The target is a DUF7587 domain-containing protein from a Chloroflexaceae bacterium.

Target sequence: MAEQQNLVYRVMRADEHPQALVVGIRAKNPLRRVHPQRHVTHGNIEQDNWISTTRNLLWALSMQPLEGQPIYTINLDAVQSQVIDLTILTNTRGWNPRSRNLALRASEVLIDTHIPPEAIISIIPYQE

Starting minibinder sequence: QATEEEREAYLLELRRKLRALRRKYKAKREAVAARAGELGPEEVERRMRDLFDDEMADKEALIQEYEAKIQ

A model of the two together, with the target as the first chain:
């Protein structure tokens, strides 16, 4: 059977690239452990243990800032910490509708704490 | 199915349109903020939430258009 690729994409912050190629990607606050629903709604204004990625490359493009930052392609098979794929409906069971819709729209996959550098398989540079 | 060159061209076109969309909504949010004293905090919050929802809907529509072109 053909080998399936388990890929996600992340828009990298300026303080993450290119250092993440050596040390990996770390959550902003690995010790602040929050419910995934909280991260989906507040992760852009709070620091916690979750690292946001997306299954959808075009969604990642939509999230790039005006002063573009690169998109990393990440192989989830090389990630050793917890992964929660929010596109799987049972993983958002009991969530309020707005939170569930945000996660689905973003095709969001959460990774706990750390993405090792060996999980980073390509870089899509910003292009105007 | 698009070729690699066609895919790259479509992605570049999408990036340009997404940047234009972001500028549009940045300007709309700035216009609301400029009237904050007139509108009051509750109306500002309502308008900012509506602008966020509108921007997300426009992004989704644009992404769907380009998914059809690329795939």
């Amino acid at each position: 059977m053909a080998e399936q690729q388990n890929l996600v994409y992340r828009v990298m912050r300026a303080d993450e690239h290119p250092q993440a190629l050596v040390v990996g990607i770390r959550a902003k606050n690995p010790l602040r452990r929050v419910h995934p629903q909280r991260h989906v709604t507040h992760g852009n204004i709070e620091q916690d243990n979750w690292i946001s990625t997306t299954r959808n490359l075009l969604w990642a493009l939509s999230m790039q800032p005006l002063e573009g930052q690169p998109i990393y392609t990440i192989n989830l098979d090389a990630v050793q910490s917890q992964v929660i794929d929010l596109t799987i409906l049972t993983n958002t069971r009991g969530w309020n509708p707005r939170s569930r819709n945000l996660a689905l729209r973003a095709s969001e996959v959460l990774i706990d704490t750390h993405i090792p550098p060996e999980a980073i398989i390509s870089i899509i540079p910003y292009q105007e | 199915q698009a070729t690699e060159e066609e895919r790259e061209a479509y992605l570049l076109e999408l990036r340009r349109k997404l940047r234009a969309l972001r500028r549009k909504y940045k300007a709309k949010r700035e216009a609301v903020a400029a009237r904050a004293g007139e509108l009051g905090p509750e109306e500002v919050e309502r308008r900012m939430r509506d602008l966020f929802d509108d921007e997300m809907a426009d992004k989704e529509a644009l992404i769907q258009e380009y998914e059809a072109k690329i795939q």

All structures and binding changes described here are computed predictions, not measurements.

## Variant 1: Arg49

The first edit takes the binder's arginine 49 to aspartate, at a spot in helix 2 with no stable target contact. Predicted affinity is similar to that of the starting design, which remains the current lead. Asp49 also makes no lasting contact, probably explaining why the charge reversal matters little, although binder Arg19 gains a hydrogen bond to the target's Leu66 backbone.

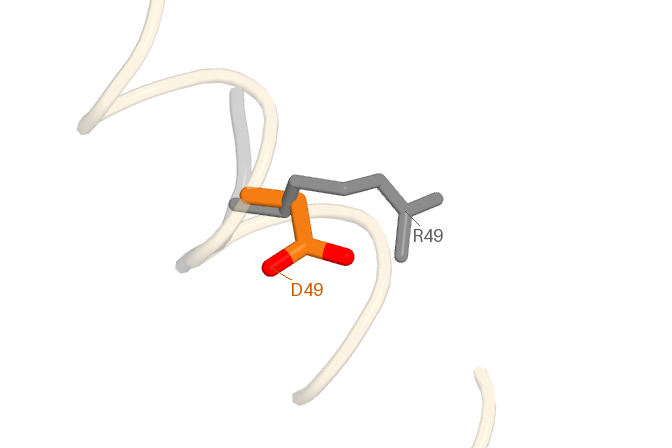
Arginine 49 to aspartate, with the old side chain gray and the new one orange; target residues, otherwise blue, are too distant to be drawn. These views use one predicted model apiece and draw its polar contacts as dashes; a bond that most other predictions lack is treated as absent in the text.

## Variant 2: Arg19

Arginine 19 to isoleucine changes a helix 1 residue that rests against the target's Leu66. The edit is predicted to reduce affinity. The binder can no longer be placed reliably, so the cause is uncertain, but a short, branched side chain may lack the reach this loop requires.

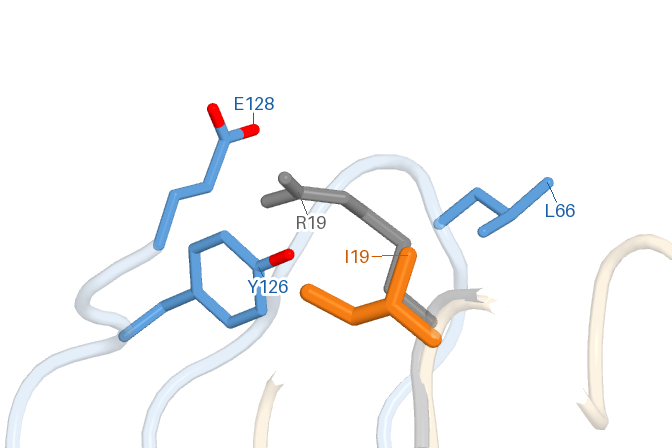
Arginine 19 to isoleucine, with target Leu66, Tyr126 and Glu128.

## Variant 3: Leu18

In helix 1, leucine 18 to histidine replaces a side chain lying against the target's Leu61 and Ser62. With this edit, predicted affinity holds, and the current lead is unchanged. His18 touches only Ser62. Binder Arg15 moves its hydrogen bond from target Gln127 to Gln64, which binder Arg22 now leans on too. These adjustments may offset the lost hydrophobic contact.

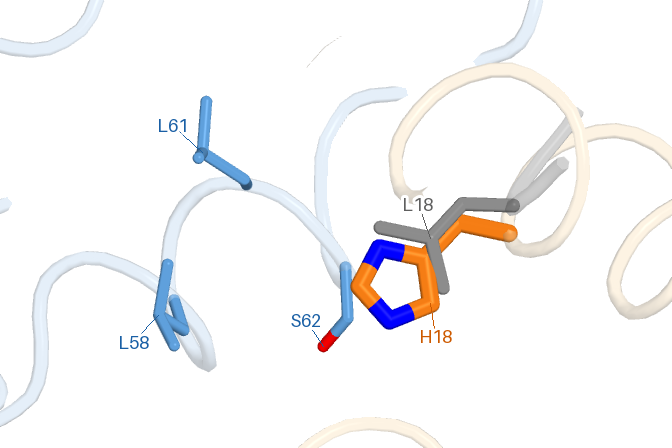
Leucine 18 to histidine, with target Leu58, Leu61 and Ser62.

## Variant 4: Arg15

Arginine 15 to asparagine shortens a helix 1 residue that touches the target's Leu61 and Gln127 and hydrogen-bonds to the latter. In the model, this seems unfavorable to binding. No dependable arrangement of the complex emerges. Asparagine can form hydrogen bonds, but is probably too short to span both partners.

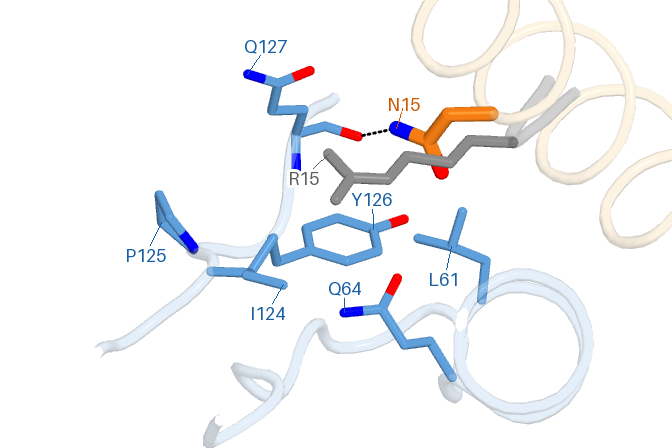
Arginine 15 to asparagine, with target Leu61, Gln64 and Gln127.

## Variant 5: Leu18

Leucine 18 to methionine puts an unbranched side chain where the binder meets the target's Leu61 and Ser62. Computed affinity is lower than the current lead's, and the binder's placement becomes uncertain. Hydrophobicity alone appears insufficient here, perhaps because flexible methionine costs more to hold in one conformation.

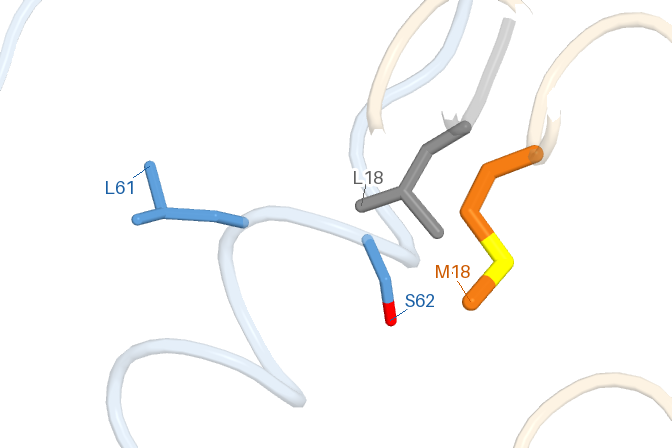
Leucine 18 to methionine, with target Leu61 and Ser62.

## Variant 6: Ile63

Isoleucine 63 to threonine alters a helix 2 residue seated on the target's Leu58 and Trp59. The prediction is an affinity-reducing change, with no clear docking geometry. Threonine keeps the branch near the backbone, but its hydroxyl probably suits these nonpolar neighbors poorly.

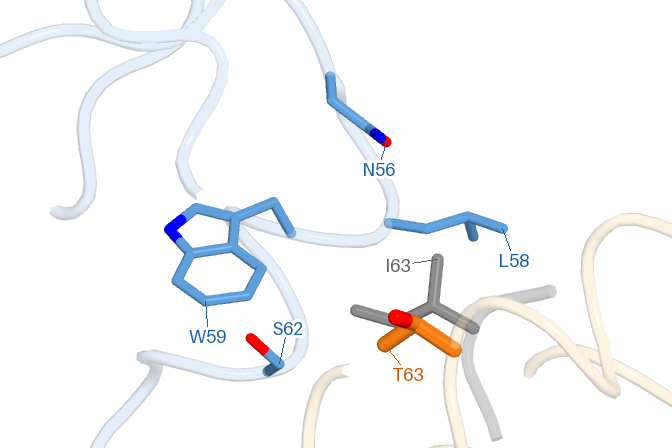
Isoleucine 63 to threonine, with target Asn56, Leu58, Trp59 and Ser62.

## Variant 7: Ile63

Isoleucine 63 to methionine offers the same target pair, Leu58 and Trp59, a longer nonpolar side chain. As a result, modelled affinity decreases. The new contacts cannot be read reliably, but the outcome suggests that this site depends on compact shape as well as hydrophobicity.

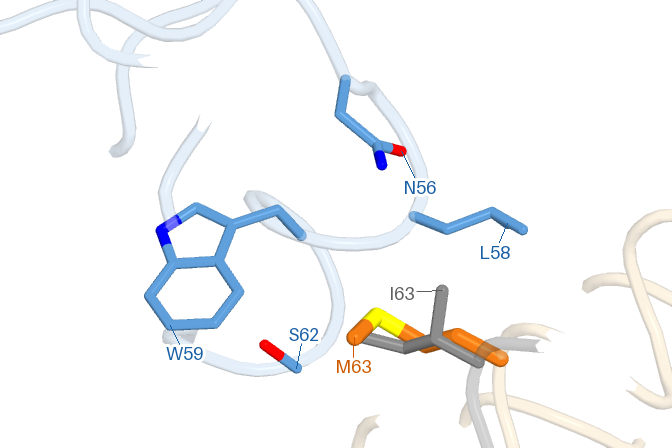
Isoleucine 63 to methionine, with target Asn56, Leu58, Trp59 and Ser62.

## Variant 8: Glu5

Glutamate 5 to alanine removes a charge early in helix 1, where the binder has no persistent target contact. The edit seems inconsequential for predicted binding and is not kept. Ala5 finds no partner either, and since both residues suit a helix, the fold is probably undisturbed.

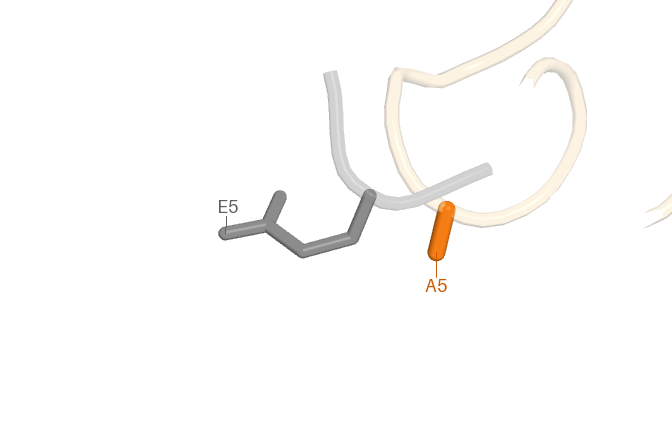
Glutamate 5 to alanine, with no target residue near enough to show.

## Variant 9: Arg15

Arginine 15 to proline replaces the helix 1 side chain that spans the target's Leu61 and Gln127. Expected affinity is lower than the current lead's, and the model finds no convincing fit. Proline cannot supply arginine's hydrogen bond to Gln127 and, lacking a backbone amide hydrogen, may also distort the helix.

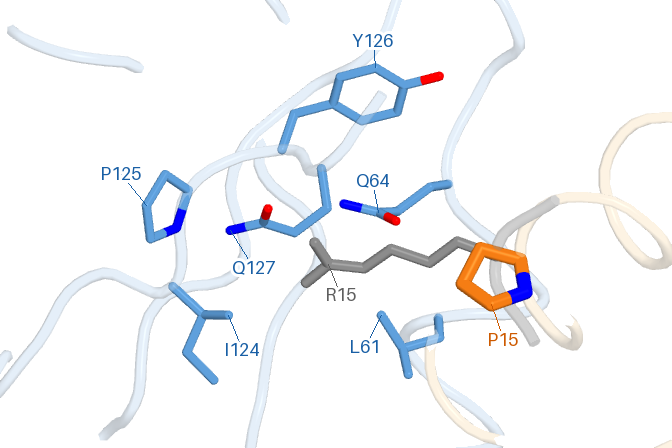
Arginine 15 to proline, with target Leu61, Gln64 and Gln127.

## Variant 10: Arg22

Arginine 22 to lysine keeps the charge of a helix 1 residue that touches target Leu66 and hydrogen-bonds to the target's Gln64 backbone. The edit is predicted to enhance affinity, and this variant becomes the current lead.

Lys22 retains the Leu66 contact without the hydrogen bond. Binder Arg23 joins it there, and binder Arg19 bonds to the target's Gln127 backbone. Binder Lys59 trades its bond to the target's Ser62 backbone for contact with Trp59. The slimmer lysine may let the surrounding interface settle more favorably.

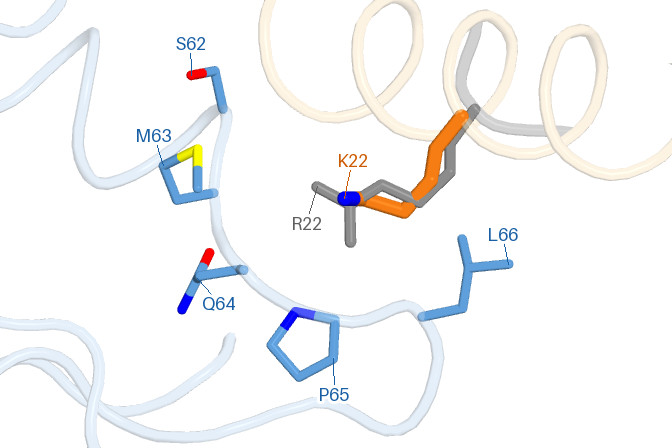
Arginine 22 to lysine, with target Gln64, Pro65 and Leu66.

## Variant 11: Arg19

Arginine 19 to histidine changes a residue that now touches the target's Leu66 and Glu128 and bonds to its Gln127 backbone. With this edit, predicted affinity decreases. His19 keeps Glu128 and both touches and hydrogen-bonds to target Tyr126, but loses Leu66 and Gln127. Binder Lys59 returns from target Trp59 to the Ser62 backbone. As with isoleucine, the loss of arginine's length or charge may be responsible.

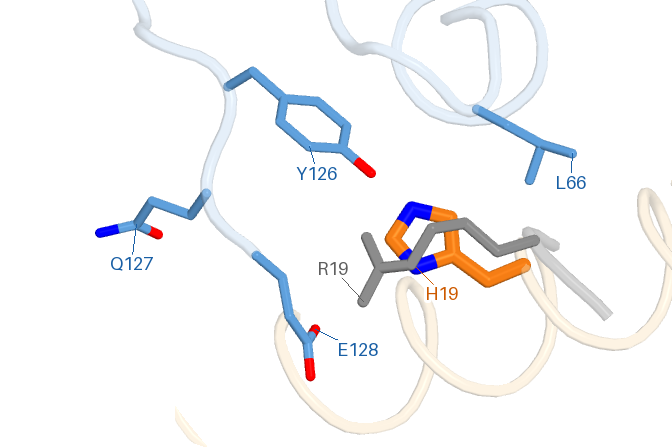
Arginine 19 to histidine, with target Leu66, Tyr126, Gln127 and Glu128.

## Variant 12: Leu18

Leucine 18 to phenylalanine brings an aromatic ring to the binder's contact with target Leu61 and Ser62. This appears favorable to modelled binding, so Phe18 joins Lys22 in the current lead. The ring keeps both partners, while binder Lys59 leaves target Trp59 and regains its bond to the Ser62 backbone. A broad, rigid, nonpolar surface probably covers this stretch of target helix more fully.

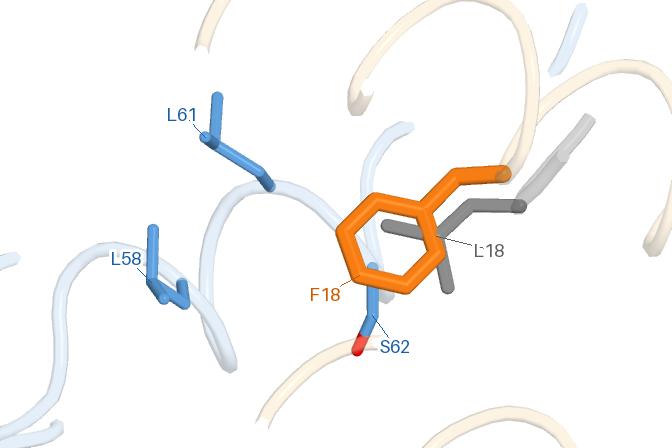
Leucine 18 to phenylalanine, with target Leu58, Leu61 and Ser62.

## Variant 13: Met56

Methionine 56 to tyrosine edits a helix 2 residue that lies against the target's Trp59 and Arg105. Predicted affinity is much higher, and the variant becomes the current lead.

Tyr56 keeps both contacts and adds target Leu102. Around it, binder Phe52 meets target Asn44, binder Asp53 meets target Arg98, and binder Lys59 touches target Trp59 again. An aromatic ring can pair well with tryptophan, leucine and arginine's flat, charged end, so tyrosine plausibly fills this site and seats more of helix 2.

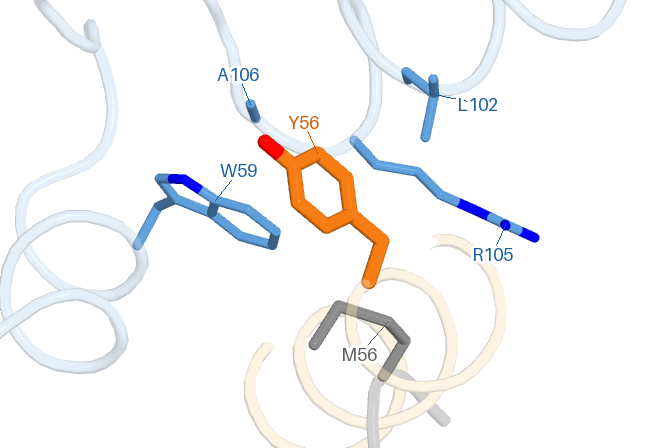
Methionine 56 to tyrosine, with target Trp59, Leu102, Arg105 and Ala106.

## Variant 14: Phe18

Phenylalanine 18 to aspartate exchanges the ring on target Leu61 and Ser62 for a small acid. The change is computed to reduce affinity sharply, leaving no trustworthy bound structure. Aspartate likely gives up the nonpolar packing while placing a charge where shedding water is costly.

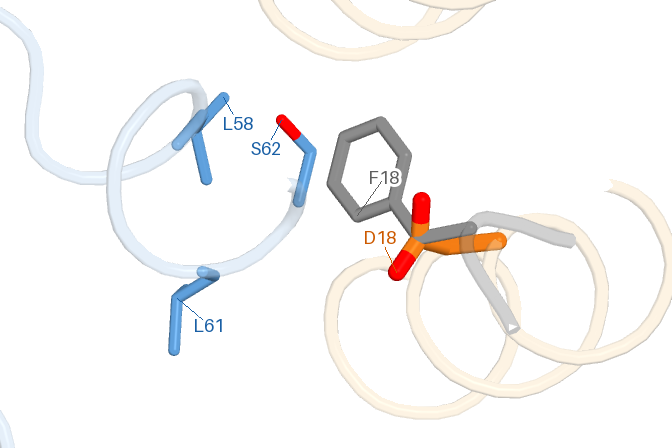
Phenylalanine 18 to aspartate, with target Leu58, Leu61 and Ser62.

## Variant 15: Ile63

Isoleucine 63 to valine trims one carbon from the side chain facing target Leu58 and Trp59. Predicted affinity holds, and the current lead keeps isoleucine. Val63 retains both partners; binder Ile70 gains contact with target Leu58, while binder Phe52 loses target Asn44. Unlike threonine or methionine, valine is both branched and nonpolar, which may explain the tolerance.

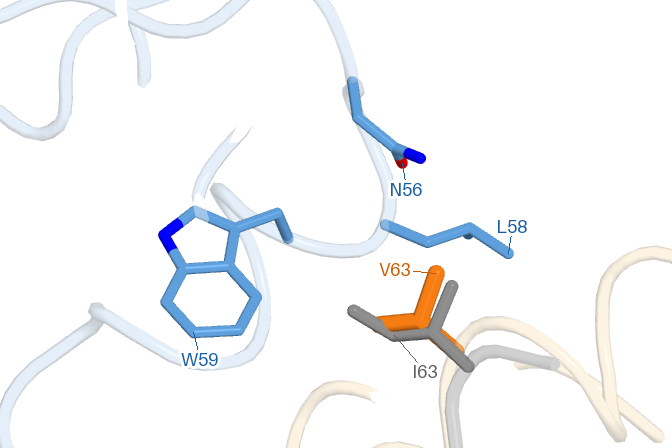
Isoleucine 63 to valine, with target Asn56, Leu58 and Trp59.

## Variant 16: Ile70

Isoleucine 70 to leucine reshapes a residue at the end of helix 2 that has no consistent target contact. This seems to make little difference to computed binding and is not carried forward. Leu70 does reach target Leu58, but a contact from a helix end, where fraying is common, may be worth little.

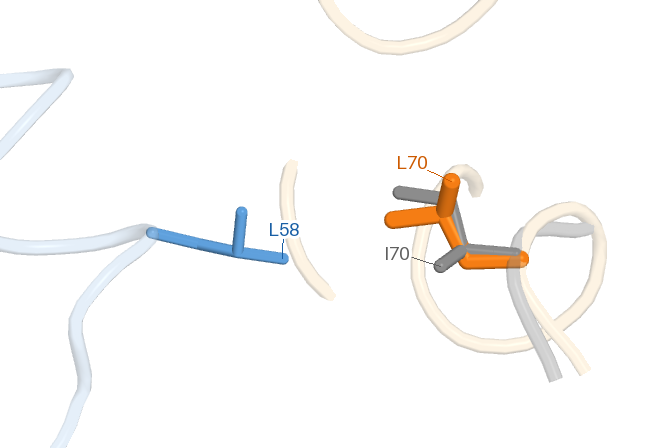
Isoleucine 70 to leucine, with target Leu58.

## Variant 17: Ile63

Isoleucine 63 to tyrosine introduces a ring at the contact with target Leu58 and Trp59. Predicted affinity is far lower than the current lead's. The model cannot settle on a binding geometry, plausibly because tyrosine is too bulky for a space that accommodates isoleucine or valine.

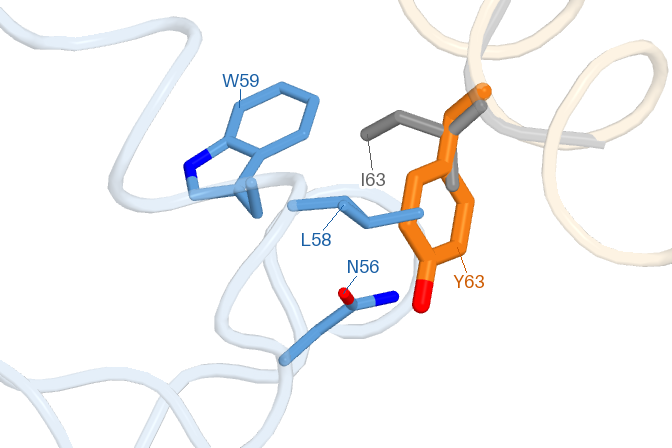
Isoleucine 63 to tyrosine, laid onto the earlier design's pose, with target Asn56, Leu58 and Trp59.

## Variant 18: Leu12

Leucine 12 to asparagine puts a polar group at a helix 1 position that grazes the target's Glu128. The change is predicted to be affinity-neutral, so the current lead stands. Asn12 just brushes target Gln127, suggesting that this position is too peripheral to contribute much.

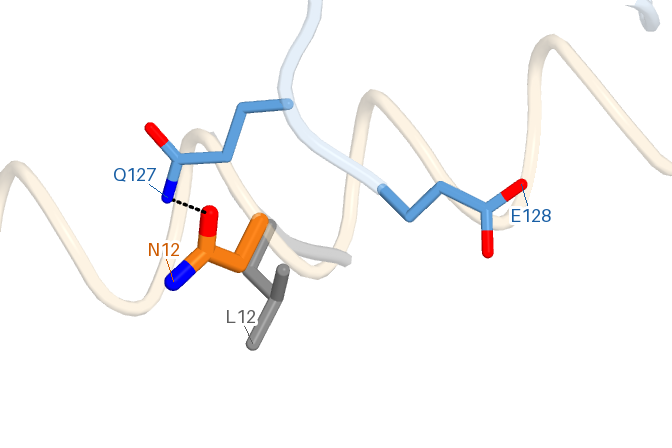
Leucine 12 to asparagine, with target Gln127 and Glu128.

## Variant 19: Phe18

Phenylalanine 18 to histidine swaps the ring against target Leu61 and Ser62 for a smaller, more polar one. Modelled affinity decreases steeply, and the complex is too uncertain to assign contacts. Histidine probably cannot match phenylalanine's nonpolar coverage. Its earlier neutral result was against leucine in the starting design, so tolerance in one comparison need not transfer to another.

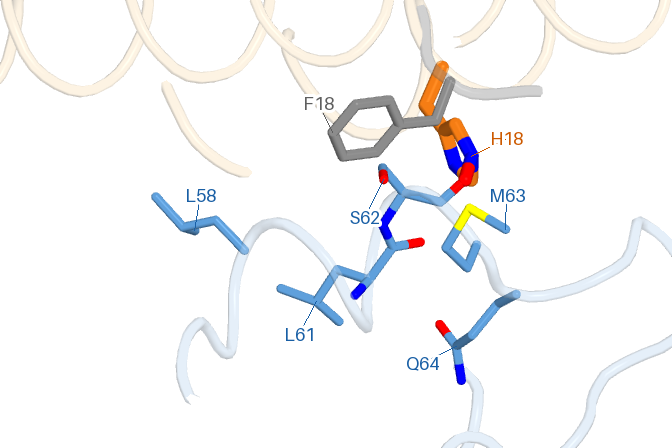
Phenylalanine 18 to histidine, with target Leu58, Leu61, Ser62 and Gln64.

## What this target wants from a binder

The best design overall is variant 13, which combines arginine 22 to lysine, leucine 18 to phenylalanine and methionine 56 to tyrosine. It is predicted to bind far better than the starting design, with a confidently modelled interface.

Final sequence: QATEEEREAYLLELRRKFRALKRKYKAKREAVAARAGELGPEEVERRMRDLFDDEYADKEALIQEYEAKIQ

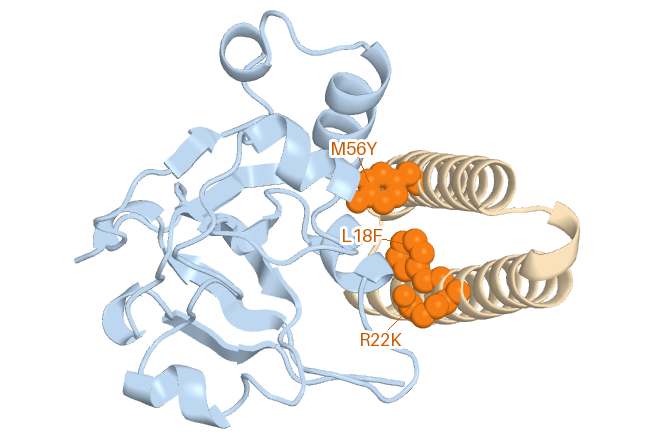
The final complex, with the target pale blue, the binder pale orange and side chains that differ from the start as orange spheres.

The predictions favor a largely hydrophobic center with specific shapes. Binder position 18 does best with phenylalanine against target Leu61 and Ser62. Position 56 gives the largest gain with tyrosine against target Trp59, Leu102 and Arg105. Position 63 prefers compact, branched isoleucine or valine against target Leu58 and Trp59.

Around this center, the predictions favor long, positive side chains facing the target's loops: binder Arg15 at target Gln127, and binder Arg19 and Lys22 at target Leu66. The final model also has binder Lys59 bonding to the target's Ser62 backbone, and salt bridges from binder Asp53 and Glu60 to target Arg98 and Arg105, respectively, though no edit tests these.

The predictions argue against shortening the binder's Arg15 or Arg19, placing methionine, aspartate or histidine at 18, or placing polar, flexible or bulky residues at 63. The edits at binder positions 5, 12, 49 and 70 change little, although Arg49 ends up near the like-charged target Arg98, and its replacement is untested in that setting.